# Fitting a minibinder to a bacterial peroxiredoxin

A surface built from small side chains gives a binder little to hold. This site on a bacterial peroxiredoxin consists largely of helices, with alanine, methionine and isoleucine lying beside polar groups and short loops. The chemical problem was to cover the greasy parts without stranding polar atoms away from water.

The target sequence: MTKKMSLVVFSGTADRLQAAATIAAGEAAMGVETHIFLTFWGLTALRTSELGNPRPLPAEYGAQTEALRTLMQEKNVPPWHEVLRQASDIGDVHVHACAMTADLMGIGKEDLDPMVEDVIGVGRFIELADDGQILFI

The starting design, a 78-residue minibinder: MSARERRRRRREFRRRLARKVREILASGEDDEELKLEIFEDAYGADLPLDSVARFLAFVLGRPVAKMLRLARRVEAAQ

Predicted starting complex, target first:
Amino acid sequence: MTKKMSLVVFSGTADRLQAAATIAAGEAAMGVETHIFLTFWGLTALRTSELGNPRPLPAEYGAQTEALRTLMQEKNVPPWHEVLRQASDIGDVHVHACAMTADLMGIGKEDLDPMVEDVIGVGRFIELADDGQILFI
Amino acid sequence: MSARERRRRRREFRRRLARKVREILASGEDDEELKLEIFEDAYGADLPLDSVARFLAFVLGRPVAKMLRLARRVEAAQ
Repeated sequence: MTKKMSLVVFSGTADRLQAAATIAAGEAAMGVETHIFLTFWGLTALRTSELGNPRPLPAEYGAQTEALRTLMQEKNVPPWHEVLRQASDIGDVHVHACAMTADLMGIGKEDLDPMVEDVIGVGRFIELADDGQILFI
Repeated sequence: MSARERRRRRREFRRRLARKVREILASGEDDEELKLEIFEDAYGADLPLDSVARFLAFVLGRPVAKMLRLARRVEAAQ
């Protein structure tokens, strides 16, 4: 029996995006049906124009942003978007863009990484998340 | 390969993957045989073995070089 997990990815900071991708990878490996709902800064982080740009840490840890980037490179920690893409390629992991955020910010599906399956409203997301756990990140 | 067949093979792969990953984690040991079986399953599902190896290394907390070596062994044996 496979449990369902849904992640609302609101934050666009390096630490939270890495955490979301790590959880998604774990769920993928465990066969858990997983739905990622990209909203606000989680959505803008997956624009193709943004994927090459480093993500900041939260403001209170902003001074550590460069040190963390260097350490992750030294330790061969894969970038969050590569981890998430692998999870969606290999596992039962589905990435959805929030329709309201997309409209607000003028983002079309063609502007997003191909791992984003569709653009849906929150009502559809809640339907997909039904009977599962929801985490907000 | 048809989209329907690809989805079917991927669902079967995911089911087998989950079972074997849970088995590896439950044993607490570096079970090479189970890892080789996962790569065989991935090959049958038409998944790139280098991608699966990097994914497993990340999820299991294992050195990527060792996982790539196992993946290459399976690919060469096909």

All structures and outcomes described here were predicted computationally, and none was checked by experiment.

The binder met the target with its first and third helices. From helix 1, Phe13 and Arg14 reached the target's Ile90 and the loop after it, while Ala18, Val21 and Arg22 lay against the target's Ala29 and Met30. From helix 3, Phe55, Phe58 and Val59 covered the patch around the target's Ala25. Each mutant was made from the best design so far, called the template, and compared with it.

## 1. Phenylalanine 58 to arginine

The binder's Phe58 rested against the target's Thr22, Ala25, Pro78 and Val83. With arginine there, the mutant ranked worse. Arg58 hydrogen-bonded to Thr22 and still met Val83, but lost Ala25 and Pro78, while the binder's Phe55 lost the target's Gln86. The new bond probably did not repay the lost nonpolar contact.

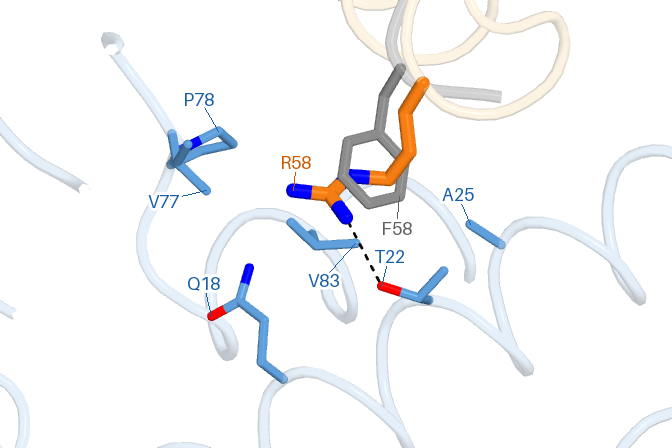
Phenylalanine 58 to arginine, with the old side chain in gray, the new one in orange and target residues, including Thr22, Ala25, Pro78 and Val83, in blue. In every panel, a dashed line is a polar contact in that particular model; the discussion ignores those that don't recur across predictions.

## 2. Leucine 25 to isoleucine and phenylalanine 58 to histidine

The binder's Leu25 only grazed the target's Met30, whereas Phe58 covered the patch between the target's Thr22 and Val83. Together these mutations were expected to reduce affinity. Ile25 remained marginal, and His58 bonded to Thr22 but lost the target's Ala25. A smaller, more polar ring may have covered the patch less well, though its effect was not isolated.

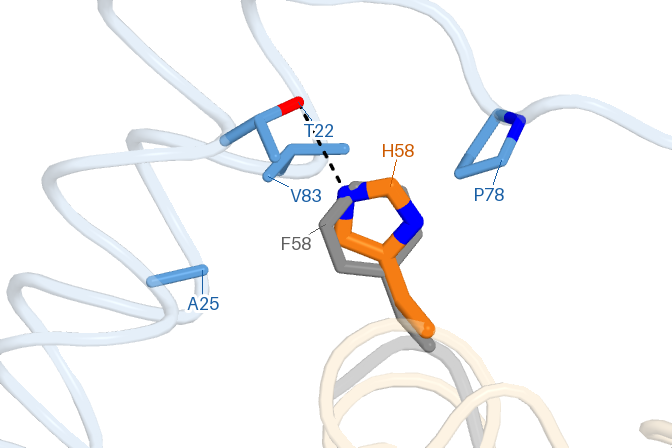
Phenylalanine 58 to histidine beside the target's Thr22, Ala25, Pro78 and Val83.

## 3. Arginine 14 to valine and leucine 47 to methionine

The binder's Arg14 hydrogen-bonded to the target backbone at Ile90 and Gly91 and lay along Gly91 and Asp92. Leu47, in a binder loop, skimmed the target's Asp89. The double mutant ranked far worse.

Val14 kept only a contact with Gly91. Met47 reached Ile90, and the binder's Arg10 bonded to the target backbone at Ser88 and Gly91. Valine's side chain cannot donate hydrogen bonds, a loss that may have outweighed those gains.

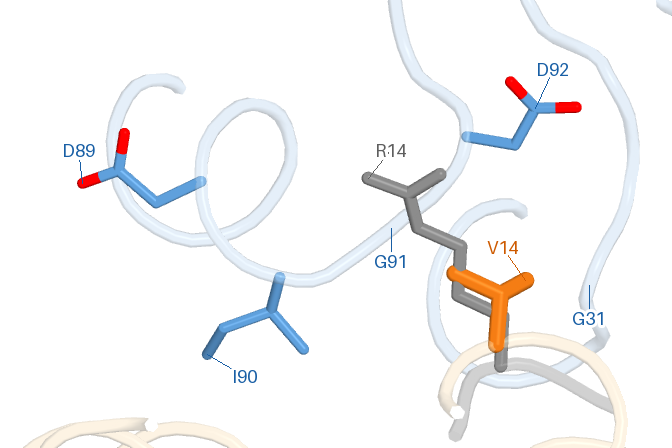
Arginine 14 to valine near the target's Ile90, Gly91 and Asp92.

## 4. Phenylalanine 55 to tyrosine

The binder's Phe55 bridged target helices, touching Ala25, Ala28 and Ala29 on one side and Gln86 and Ile90 on the other. Adding a hydroxyl was expected to reduce affinity sharply.

Tyr55 bonded to the backbone of Ala25 and Ala29 and gained the target's Ala87, but lost Ala28. The binder's Val21 also came away from Ala29. Helical backbone usually has hydrogen-bond partners already, so the hydroxyl probably earned little while disturbing a snug fit.

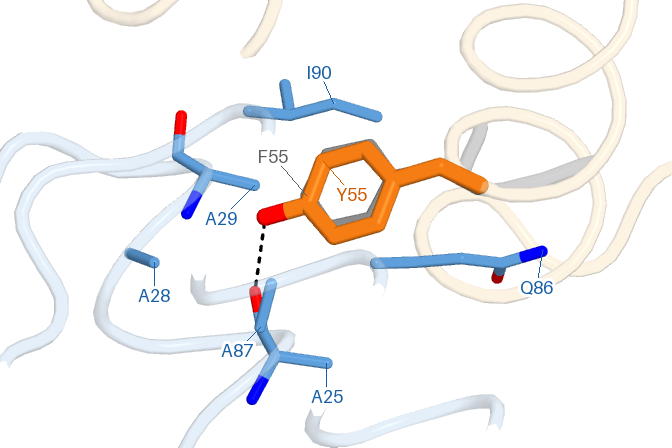
Phenylalanine 55 to tyrosine among the target's Ala25, Ala28, Ala29, Gln86, Ala87 and Ile90.

## 5. Phenylalanine 13 to leucine and arginine 22 to glutamine

The binder's Phe13 leaned on the target's Ile90, and its Arg22 lay against the target's Met30, bonding to that residue's backbone. This mutant ranked worse. Gln22 preserved the Met30 contacts, but Leu13 found no lasting partner. The binder's Ala18 lost Met30, and its Arg14 traded contact with the target's Asp92 for a backbone bond to Asp89. Removing the ring may have shifted helix 1, although either mutation could have contributed.

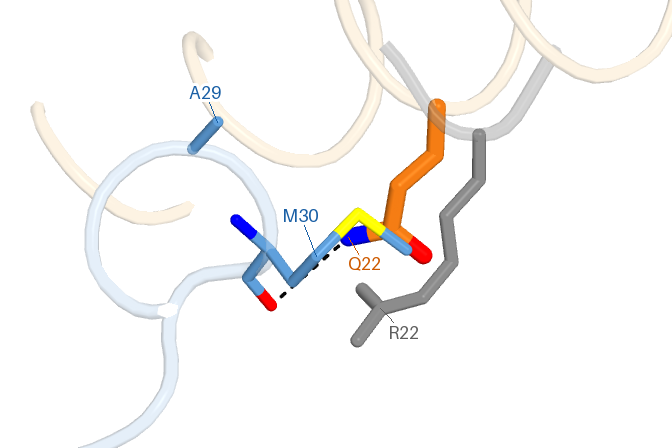
Arginine 22 to glutamine next to the target's Ala29 and Met30.

## 6. Arginine 14 to aspartate and leucine 47 to phenylalanine

The binder's Arg14 held the target backbone at Ile90 and Gly91, with Leu47 at the fringe near the target's Asp89. Mutating both gave a far worse ranking, and the binder could not be placed reliably. Backbone carbonyls and the target's Asp92 would plausibly repel an aspartate, but a role for Phe47 could not be excluded.

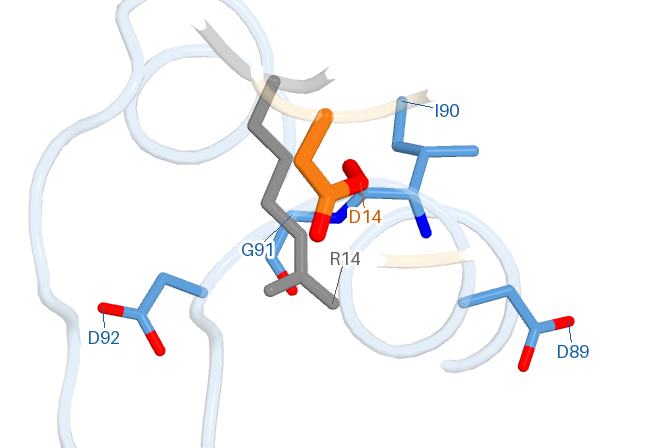
Arginine 14 to aspartate, shown with the target's Asp89 through Asp92.

## 7. Phenylalanine 58 to methionine

A flexible nonpolar chain replaced the binder ring that touched the target's Thr22, Ala25, Pro78 and Val83. Predicted affinity fell steeply. Met58 kept all but Ala25, and the binder's Arg10 gained a backbone bond to the target's Asp89. These modest changes did not explain so large a drop, though the ring's rigidity and flat shape may have mattered.

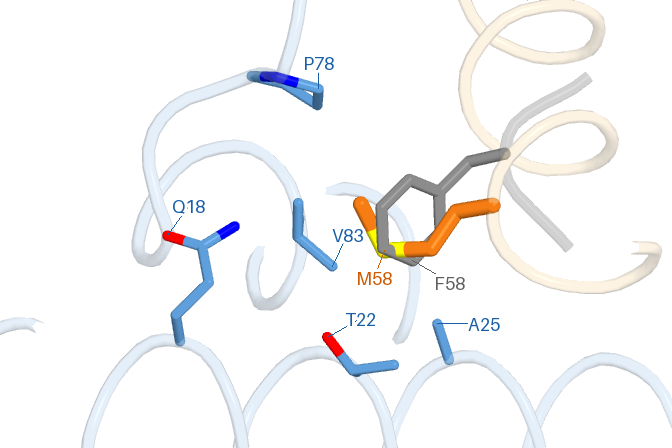
Phenylalanine 58 to methionine with the target's Thr22, Ala25, Pro78 and Val83.

## 8. Valine 21 to glutamate

The binder's Val21 sat against the target's Ala29. The glutamate mutant ranked far worse, and no dependable arrangement of the complex emerged. Burying a carboxylate beside a methyl group probably meant stripping away its water with nothing offered in return.

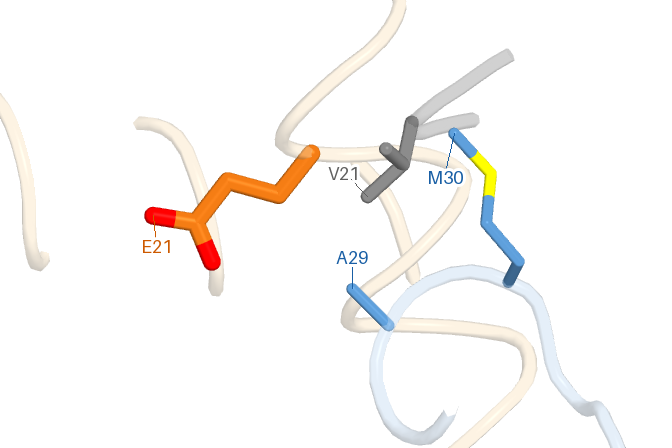
Valine 21 to glutamate, overlaid on the template's pose, near the target's Ala29 and Met30.

## 9. Arginine 10 to lysine and phenylalanine 13 to serine

On binder helix 1, Arg10 brushed the target's Asp89 and Phe13 covered the neighboring Ile90. The pair of mutations was expected to reduce affinity greatly. The binder's position became uncertain, leaving no contacts to interpret. Serine was probably too small and polar to shield Ile90, but the lysine may have shared the blame.

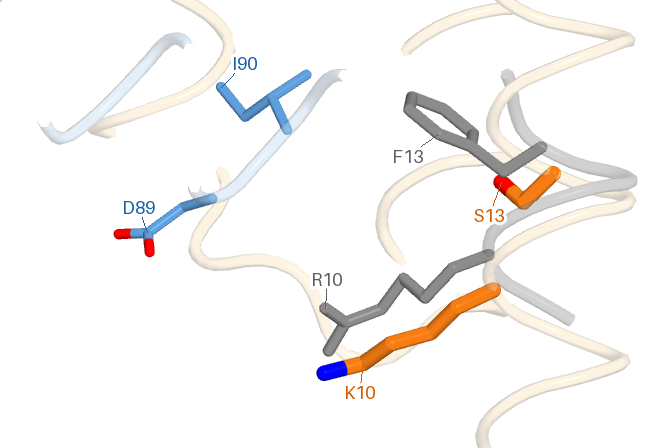
Phenylalanine 13 to serine and arginine 10 to lysine, with the target's Asp89 and Ile90.

## 10. Arginine 14 to lysine

This mutation kept the positive charge of the binder residue that bonded to the target backbone at Ile90 and Gly91. It ranked far worse. Lys14 touched both residues but bonded only to Gly91 and lost the target's Asp92, while the binder's Leu25 settled onto the target's Met30. Charge alone seemed insufficient, perhaps because arginine's broad, flat guanidinium can span neighboring carbonyls more readily than an amine.

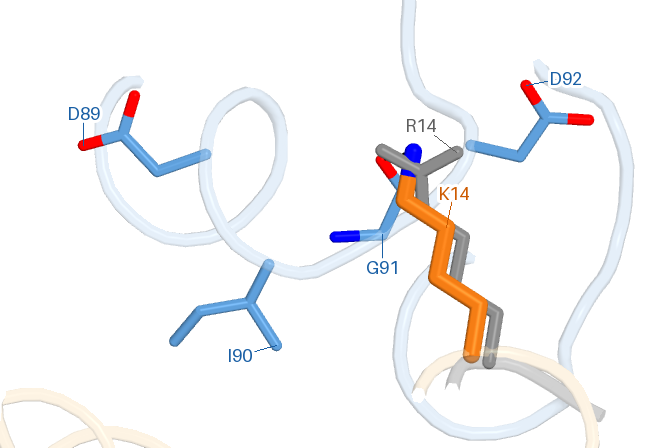
Arginine 14 to lysine alongside the target's Asp89, Ile90, Gly91 and Asp92.

## 11. Arginine 14 to phenylalanine and alanine 18 to valine

The binder's Arg14 lay along the target's Gly91 loop, and Ala18, a helical turn away, touched the target's Met30. Replacing both made the ranking far worse. No trustworthy binding geometry was found. Lost hydrogen bonds at position 14 and crowding at position 18 were both plausible causes.

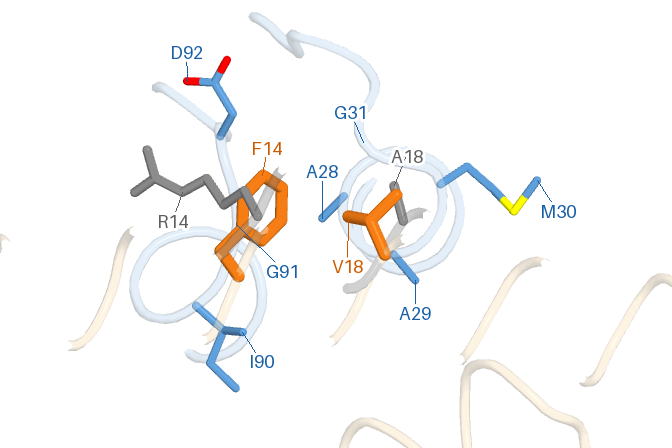
Arginine 14 to phenylalanine and alanine 18 to valine, with target residues including Met30, Ile90 and Gly91.

## 12. Arginine 10 to lysine and phenylalanine 55 to leucine

The binder's Arg10 scarcely reached the target's Asp89, while Phe55 sat centrally between the target helices. A large reduction in affinity was predicted for this mutant. Leu55 retained only the target's Ala25 and Ile90. Lys10 bonded to the Asp89 backbone, and the binder's Arg54 met the target's Gln86. Leucine probably underfilled the ring's space, although it was not tried alone.

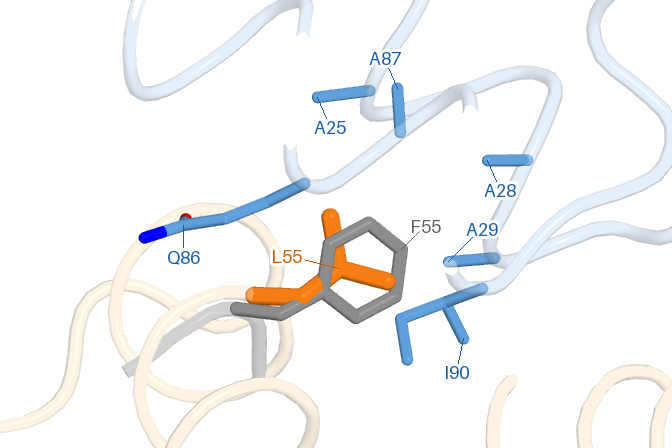
Phenylalanine 55 to leucine amid the target's Ala25, Ala28, Ala29, Gln86 and Ile90.

## 13. Arginine 10 to histidine and alanine 18 to aspartate

The binder's Arg10 made glancing contact with the target's Asp89, and its Ala18 nestled against the target's Met30. This combination ranked far worse. His10 had no persistent contact, while Asp18 pressed against the target's Met30 and Gly31. An acid confined there without a positive partner was a possible cause, inseparable here from the histidine.

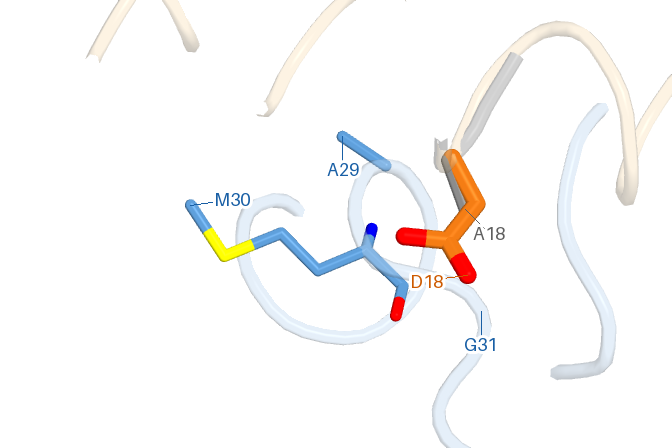
Alanine 18 to aspartate by the target's Ala29, Met30 and Gly31.

## 14. Glutamate 12 to arginine

Glu12, on binder helix 1, had no stable contact with the target. Reversing its charge left the ranking essentially unchanged, and the mutation was not kept. Arg12 did not engage the target either, which probably explained the tolerance.

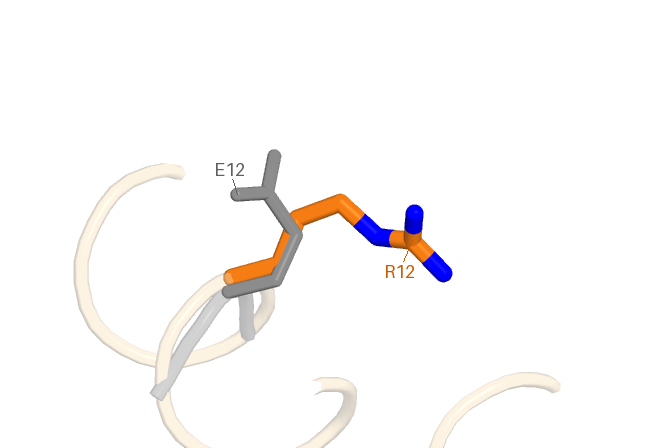
Glutamate 12 to arginine, with no target residue near enough to draw.

## 15. Arginine 14 to phenylalanine

Here phenylalanine alone replaced the binder's Arg14, with its bonds to the target backbone at Ile90 and Gly91. The mutant ranked far worse, and its placement was unreliable. This mutation was therefore damaging even without the valine of mutant 11, probably because a rigid ring lacking hydrogen-bond donors suited the polar loop poorly.

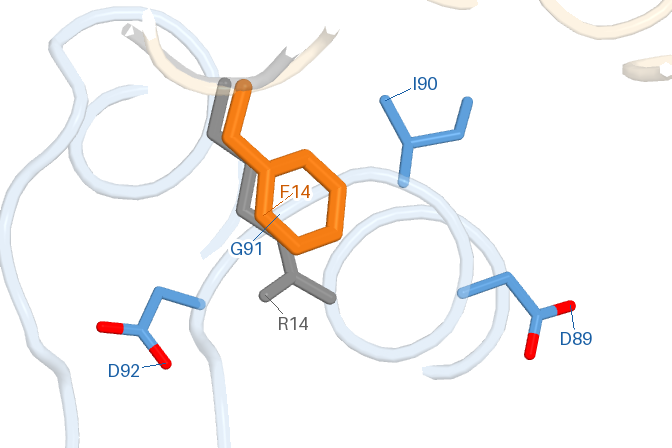
Arginine 14 to phenylalanine, shown with the target's Asp89 through Asp92.

## 16. Arginine 14 to leucine

Besides bonding to backbone, the binder's Arg14 rested along the target's Gly91 and Asp92. Leucine was expected to reduce affinity, though less severely than lysine or phenylalanine. Leu14 kept that packing without the hydrogen bonds. It retained Asp92 where lysine had not, suggesting that fit along the loop mattered as well as bonding.

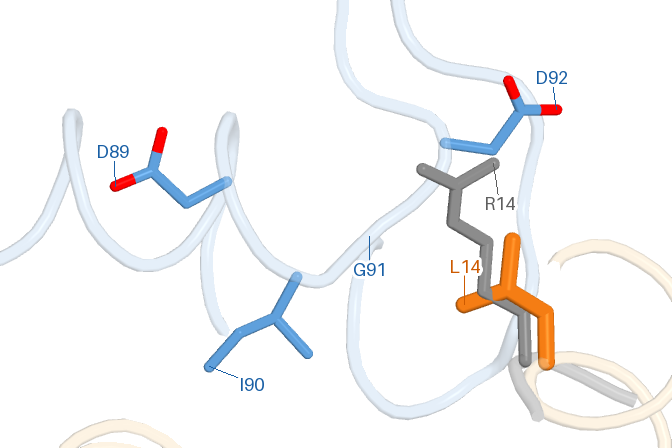
Arginine 14 to leucine beside the target's Ile90, Gly91 and Asp92.

## 17. Glutamate 23 to arginine and serine 51 to threonine

The binder's Glu23, on helix 1, had no regular target partner, and its Ser51, on helix 3, lightly touched the target's Gln86 and Ile90. This mutant ranked better and replaced the starting design as the template.

Arg23 and Thr51 made much the same contacts as their predecessors, leaving the gain unexplained. Threonine's extra methyl may have suited Ile90, or the charge reversal may have helped from a distance, but neither could be credited individually.

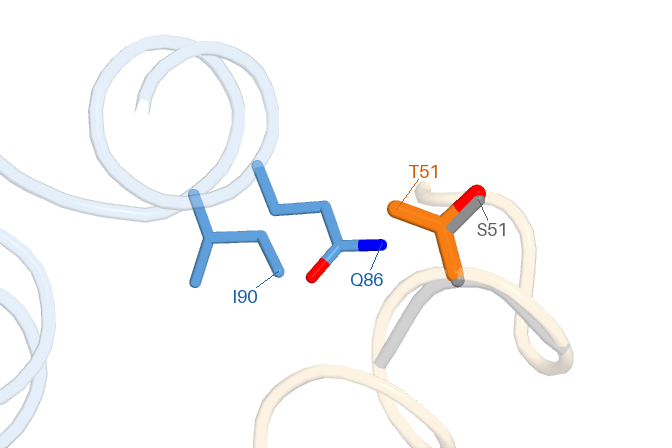
Serine 51 to threonine near the target's Gln86 and Ile90.

## 18. Phenylalanine 58 to tyrosine

In the template carrying Arg23 and Thr51, Phe58 still touched the target's Thr22, Ala25, Pro78 and Val83. Tyrosine was expected to enhance affinity, and it was carried forward.

Tyr58 hydrogen-bonded to the target's Gln18 and Thr22 while staying against Thr22, Pro78 and Val83. It lost Ala25, as every replacement here had, so that loss alone could not explain the earlier setbacks. Nor was a bond to Thr22 enough, since arginine and histidine also made one. Tyrosine probably benefited from keeping a full-sized ring while reaching the patch's polar edge.

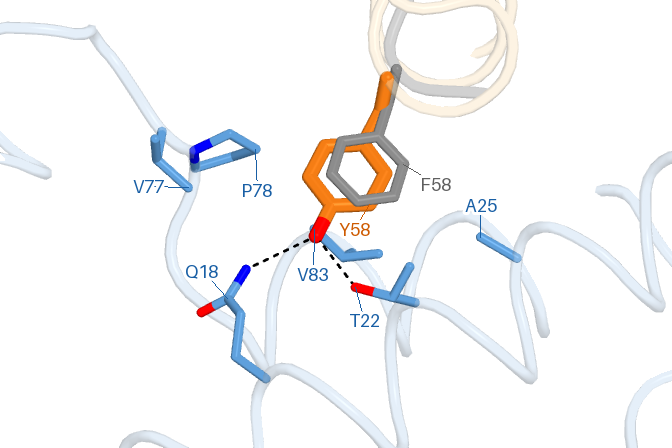
Phenylalanine 58 to tyrosine with target residues including Gln18, Thr22, Pro78 and Val83.

## 19. Glycine 61 to arginine

Gly61 lay in the binder loop after helix 3, with no sustained target contact. The arginine mutant ranked better and was kept. Arg61 had no lasting partner on the target either, but the binder's Phe13 regained its contact with the target's Ile90, which had lapsed in the template. A stiffer loop or the added charge may have acted indirectly, though the contacts did not establish why.

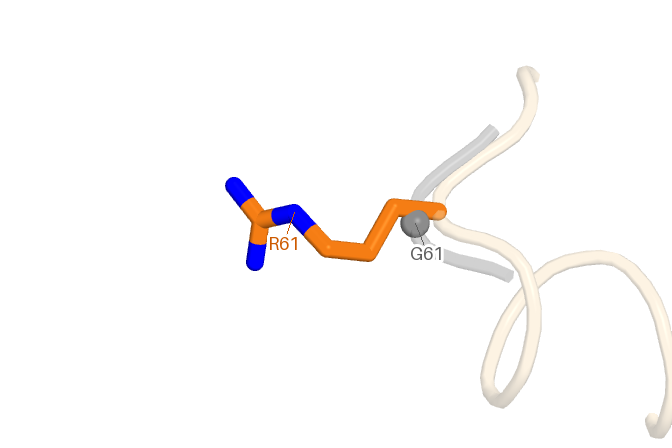
Glycine 61 to arginine, with no target residue within drawing distance.

## The final design

The best design combined glutamate 23 to arginine, serine 51 to threonine, phenylalanine 58 to tyrosine and glycine 61 to arginine. It ranked far better than the start. In its confidently predicted interface, the binder's Thr51 and Val52 also rested against the target's Ile90, and Arg14 kept its backbone bond to Ile90 but not to Gly91.

The final sequence: MSARERRRRRREFRRRLARKVRRILASGEDDEELKLEIFEDAYGADLPLDTVARFLAYVLRRPVAKMLRLARRVEAAQ

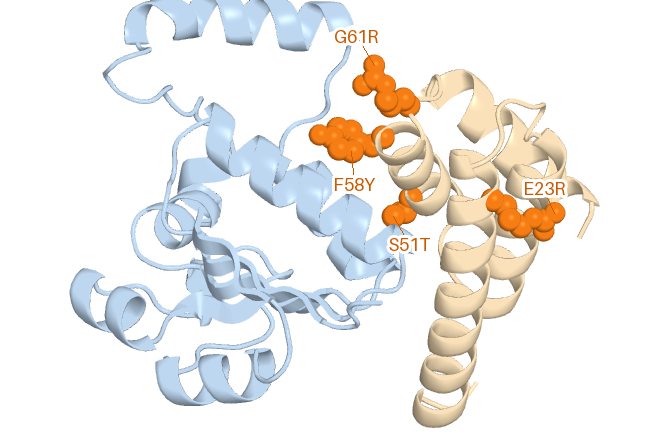
The final complex, with the target in pale blue, the binder in pale orange and the side chains that differ from the start as orange spheres.

## What this target wants from a binder

The predictions favored aromatic rings on binder helix 3: phenylalanine at 55, between the target's alanines and Ile90, and tyrosine at 58, within reach of the target's Gln18 and Thr22. On helix 1, they favored arginine at 14, against the target backbone around Ile90. The best design also retained nonpolar Phe13, Ala18, Val21 and Val59, along with Arg22 against the target's Met30. At the binder's margins, the predictions preferred Arg61 and the pairing of Arg23 with Thr51, for less certain reasons.

They disfavored a hydroxyl at binder position 55, flexible chains at 58, an acid at 21 and every replacement tried for Arg14. Paired mutations also cautioned against smaller side chains at 13, 55 and 58 and an acid at 18. Overall, the predictions favored hydrogen bonds that preserved the packing around them.